User: A phenylalanine sits among charged neighbours on one helix of my target, a nuclease from Pseudomonadota, possibly just one domain of it. What does this surface want from a 90-residue minibinder?

Target: MGHWFLYLLECRDGSYYAGISTDVEARFRAHLAGKGARYTRAHPPLRILGMRVYADRAAASRAEWQIKQQPRERKLAWLLHAGETRP

Starting binder: QSFFSDDEGGASADEREYADMQNFVNFFIRAAQRYQRRVAGMKESEKRRAMRSAIRRVRREMRRAMRKDGDADDALRAIFRIFLRSVRLA

Model: Every structure and binding effect here is a model's prediction, not an experimental finding. Each step mutates the template, meaning the best design so far. The starting binder has no reliable placement on the target.

User: What does Q22V+V25F in helix 1, +A75T in helix 3, do?

Model: It is inferior by the score. Neither version docks convincingly, so contacts cannot say why.

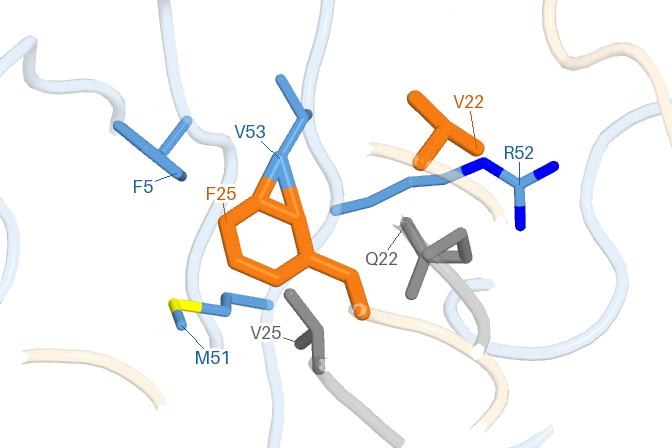
Q22V+V25F near target M51, R52 and V53, with old side chains gray, new ones orange and target residues blue. Dashes in these pictures mark polar contacts in a single prediction; the text follows the consensus of the predictions, so the two can differ.

User: And Y18F+R85P, in helices 1 and 3?

Model: This too is inferior, and its placement stays uncertain. Proline may strain helix 3, but that is only an inference.

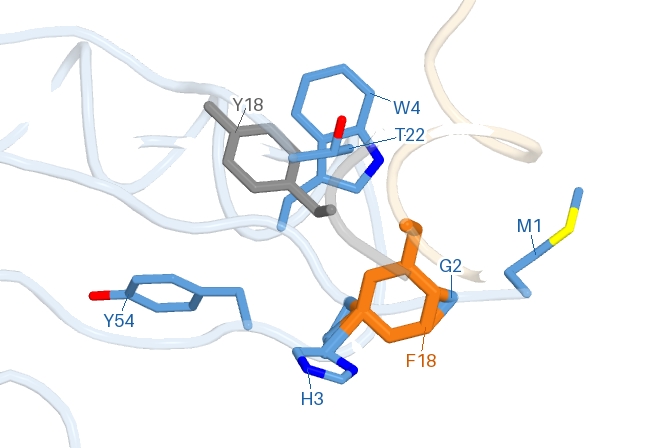
Y18F near target H3 and Y54, with the old binder laid onto the new pose.

User: How about A72H+R81A in helix 3?

Model: The score is essentially unchanged. With no dependable interface to compare, the starting binder remains the template.

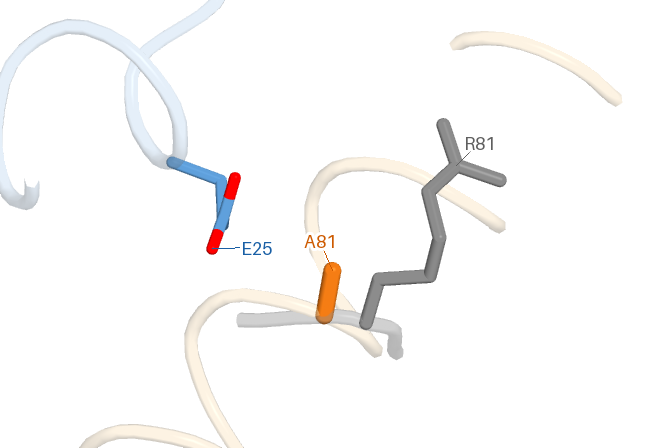
R81A near target E25.

User: What about R85V, in the same helix?

Model: It is superior by the score and becomes the template. The binder now docks credibly, with V85 against the target's phenylalanine, F28. A small nonpolar side chain probably suits that ring better than a long charged one.

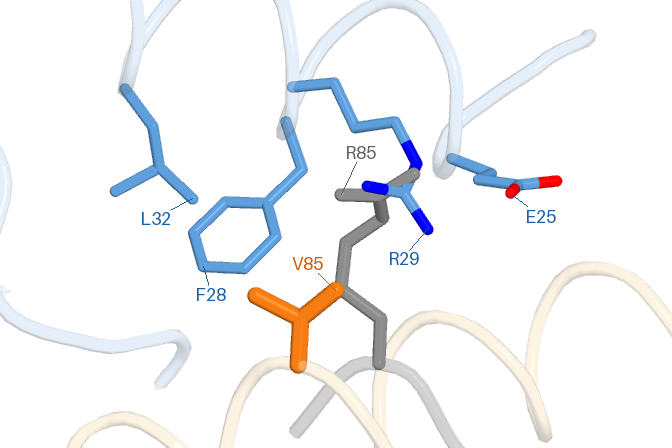
R85V near target E25, F28, R29 and L32.

User: And E17Q+I29K in helix 1?

Model: The pair is far inferior, and the docking becomes unreliable. Binder E17 only grazes target H3, while I29 rests on target L49 and G50. Putting a charge on that nonpolar stretch of strand is a plausible cause, though not an isolated one.

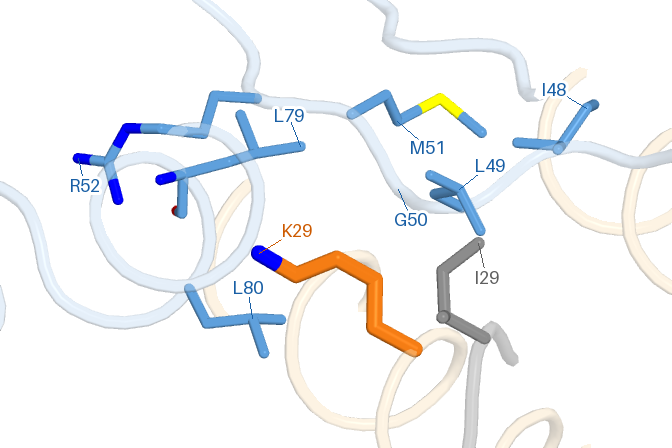
I29K near target L49, G50 and M51.

User: How does Y18R+L89F fare?

Model: By the score it is superior, so both mutations carry forward. In helix 1, R18 keeps the tyrosine's contacts with target V53 and A55 and exchanges H3 for Y54. At the end of helix 3, F89 extends from target L32 to L46, as a larger nonpolar group can. Binder V85 also reaches target R29. Either mutation could account for the gain.

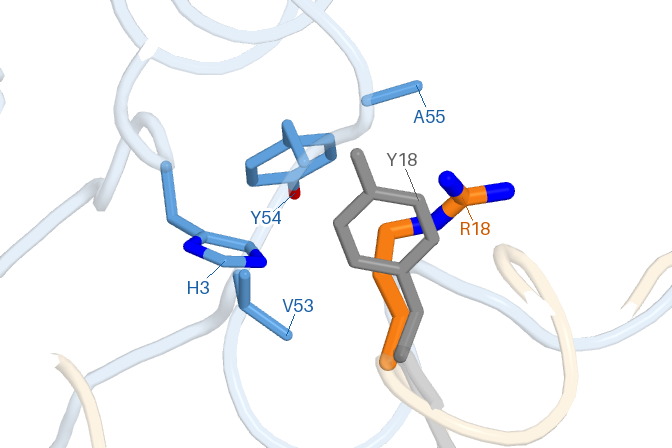
Y18R near target H3, V53, Y54 and A55.

User: What happens with Q22K+A75K?

Model: The result is far inferior, with no trustworthy placement left. Binder Q22 hydrogen-bonds to the backbone of target M51 and V53 and lies against R52, while A75 just brushes target H3. Lysine cannot both donate and accept hydrogen bonds as an amide does, which may matter at position 22.

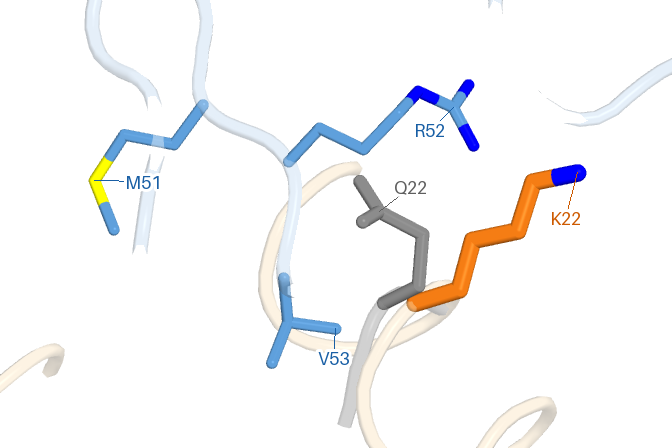
Q22K near target M51, R52 and V53, with the variant laid onto the earlier pose.

User: And M21L+V25T in helix 1, +R81H in helix 3?

Model: These are far inferior by the score. L21 trades target F5 for V53, and T25 brings a polar group against target M51, which the binder's own F28 stops touching. At position 81, a salt bridge to target E25 gives way to a hydrogen bond. Any of these could contribute.

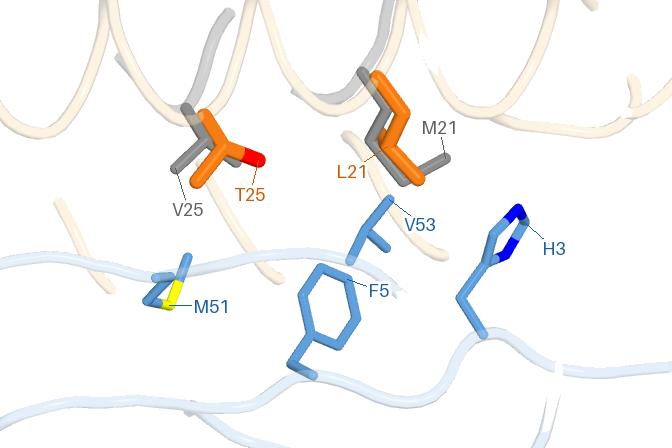
M21L+V25T near target H3, F5, M51 and V53.

User: What about A75T+R81Y?

Model: The score marks it far inferior. T75 only skims target H3 and F5, and Y81 touches target E25 without the arginine's charge pairing. Binder Q33 gains a hydrogen bond to the target backbone, but binder M21 and F28 lose packing. The missing salt bridge is one suspect.

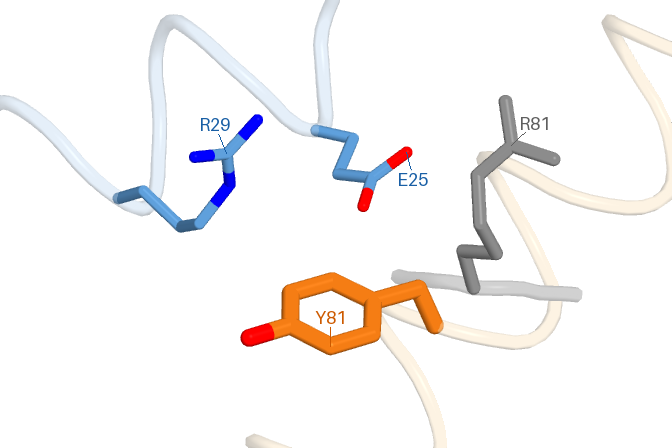
R81Y near target E25 and R29.

User: How does F3L+I82V do?

Model: It comes out superior and is the new template. Position 3, in a loop, has no lasting target contact either way. In helix 3, V82 keeps target V24 and E25 and swaps M51 for F28, while binder A75 settles against target H3. The smaller valine may let the helix sit closer, though F3L could also contribute.

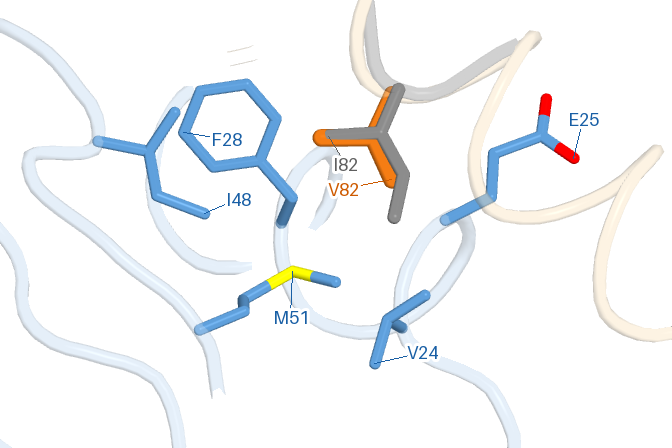
I82V near target V24, E25, F28 and M51.

User: And V25A+F89I?

Model: That is inferior by the score. A25 hardly reaches target M51, where valine packs, and I89 keeps target L32 but exchanges L46 for F28. Both side chains shrink, so thinner nonpolar packing is a reasonable explanation.

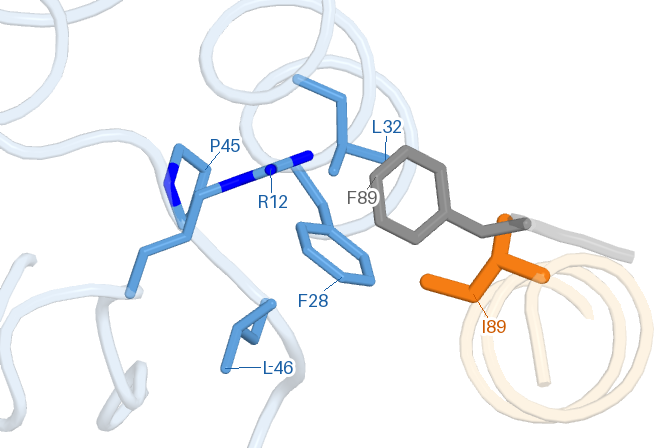
F89I near target F28, L32 and L46.

User: What does E17K+R81M give?

Model: It gives an inferior design. K17 loses the faint contact with target H3. M81 still lies against target E25 but cannot form a salt bridge, suggesting that length alone does not replace the arginine's charge.

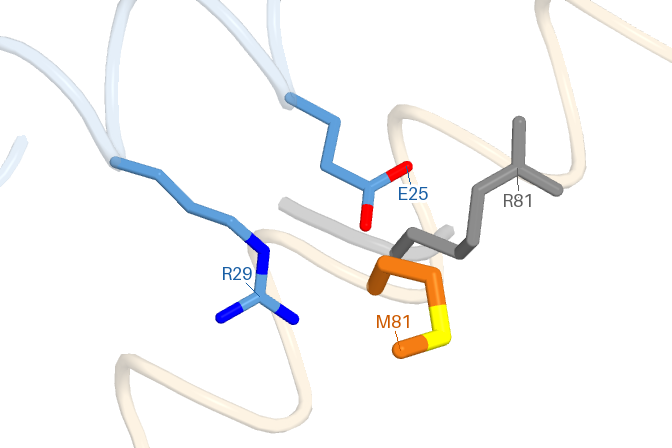
R81M near target E25 and R29.

User: How about D74R+V85R in helix 3?

Model: By the score, this is far inferior. R74 loses a slight touch with target M1. R85 gains a salt bridge to target E25 and still meets F28, but it places its charge close to target R29. That repulsion would fit the gain from R85V alone.

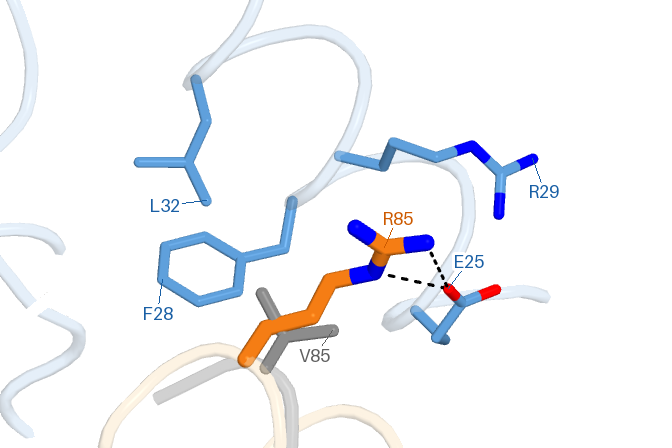
V85R near target E25, F28, R29 and L32.

User: And R81H+S86I+F89W, all in helix 3?

Model: The trio is inferior. I86 packs against target F28 and I48, which serine scarcely touches, and W89 adds target R12 and P45. However, H81 gives up the salt bridge to target E25, and binder I29 and Q36 lose target L49 and R47. The added bulk may push helix 1 out of place.

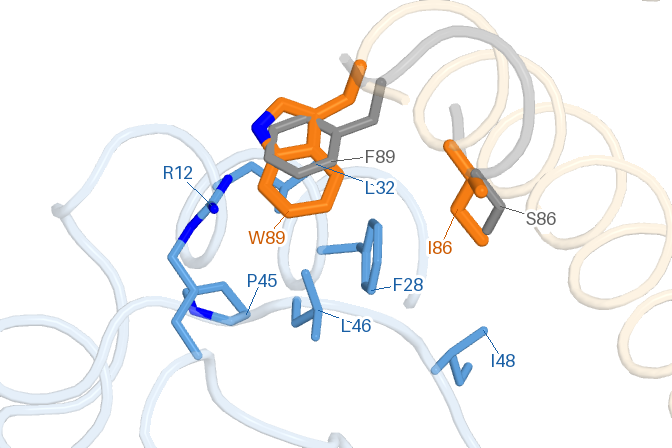
S86I+F89W near target F28, L32, L46 and I48.

User: What about E17I+M21F in helix 1?

Model: It proves far inferior by the score. I17 leaves target H3, while F21 keeps the methionine's partners, target H3, F5 and V53. Elsewhere, contacts with target Y54, M51 and L49 disappear, so the rigid ring may be shifting its helix.

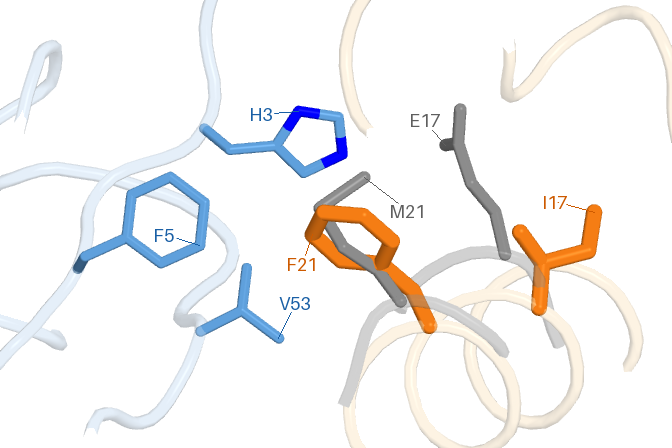
E17I+M21F near target H3, F5 and V53.

User: And F24L+Q36R in helix 1, +L76V in helix 3?

Model: This one is superior, and all three join the template. Positions 24 and 76 make no sustained target contact. R36 replaces a hydrogen bond to target R47 with packing between like charges, which hardly explains a gain. Helix 3 might: binder R81 now pairs with target D23, V82 regains target M51, and V85 reaches target E25, although helix 1 loses some packing. No single mutation can be credited.

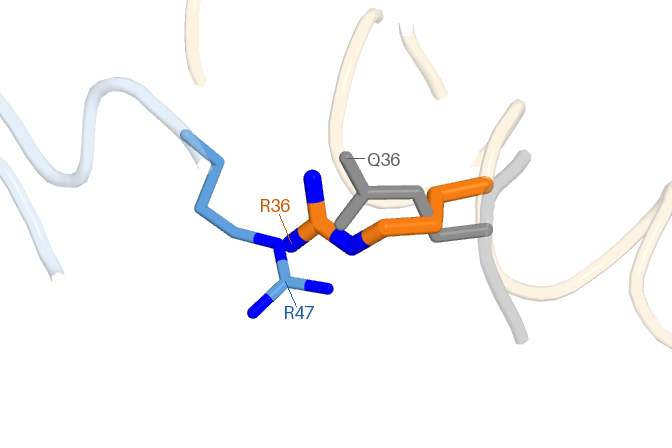
Q36R near target R47.

User: How does M21L+S86N compare?

Model: It is about level by the score, so the template stays. L21 adds target H3 to V53, and N86 hydrogen-bonds to the backbone of target I48. Binder V82 also gains I48, but V82 and V85 lose target E25 and R29 respectively, so the changes may cancel.

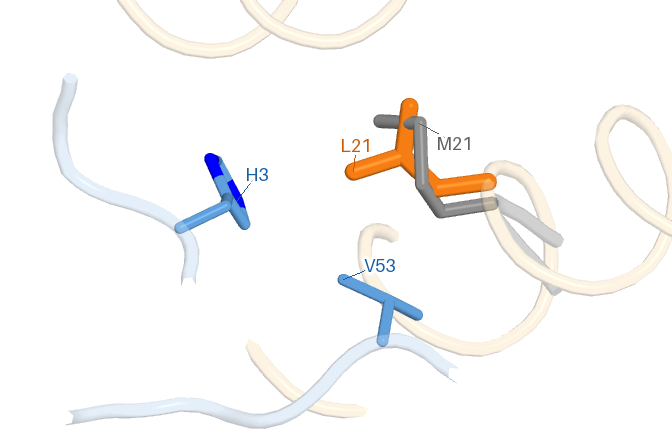
M21L near target H3 and V53.

User: And S86I by itself?

Model: Alone, it is far inferior. Isoleucine packs against target I48, which serine only brushes, and binder Q33 gains a hydrogen bond to that residue's backbone. These contacts do not explain the drop. Since asparagine seems tolerated, a branched nonpolar side chain may fit poorly beside this backbone.

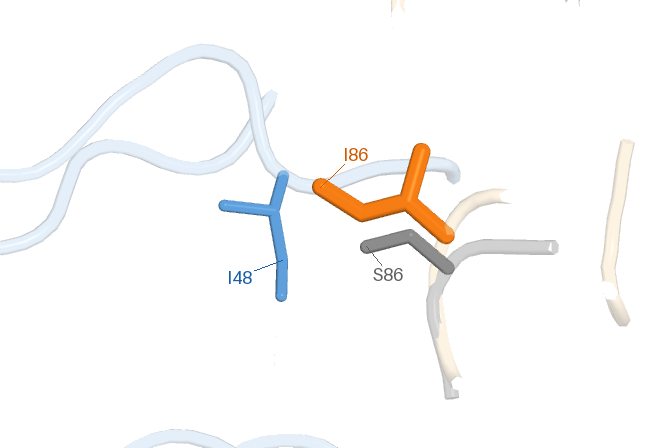
S86I near target I48.

User: What about Q22Y+I29T in helix 1, +D71S in helix 3?

Model: The combination is inferior by the score. The binder shifts, and Y22 hydrogen-bonds to target R52 instead of the backbone of M51 and V53. T29, replacing a loosely touching isoleucine, bonds to the target M51 backbone and meets G50 and L80. S71 drifts from target M1 and H3, and binder R81 loses its salt bridge to target D23. The new contacts apparently do not repay those lost.

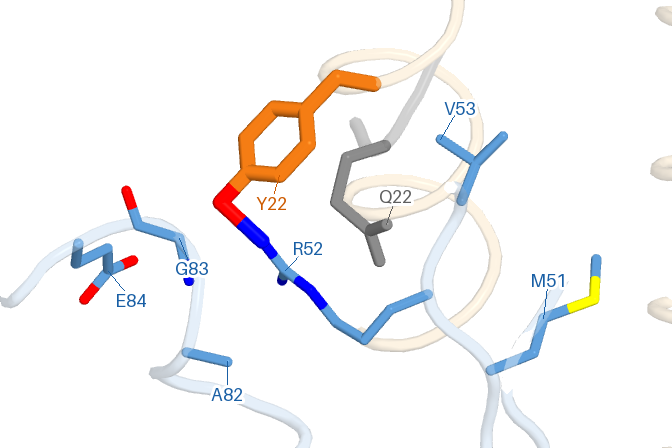
Q22Y near target M51, R52 and V53.

User: Which design is best overall?

Model: It is the template carrying F3L+Y18R+F24L+Q36R+L76V+I82V+R85V+L89F, far superior to the start by the score and with a confidently predicted interface.

Final binder: QSLFSDDEGGASADERERADMQNLVNFFIRAAQRYRRRVAGMKESEKRRAMRSAIRRVRREMRRAMRKDGDADDAVRAIFRVFLVSVRFA

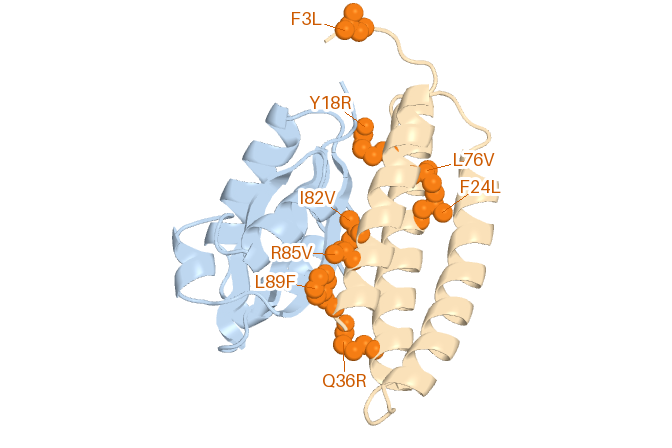
The final complex, with the target pale blue, the binder pale orange and side chains that differ from the start as orange spheres.

User: So what does this target want?

Model: The predictions favor two binder helices, one along the target's helix and one along its strand. In helix 3, they favor small nonpolar side chains at 82 and 85, covering target V24, M51 and F28, and a phenylalanine at 89 against target L32. Arginine at 81 suits the acidic patch of target D23 and E25, while A75 and I79 rest on target H3 and F5.

In helix 1, they favor an amide at 22 for the backbone of target M51 and V53, flanked by nonpolar M21 and V25, with R18 against target Y54 and A55.

They disfavor arginine at 85 and isoleucine at 86, the two positions tested alone. Less certainly, because other mutations come along, they argue against replacing Q22 or R81, lysine at 29, a ring at 21, and a smaller or polar side chain at 25.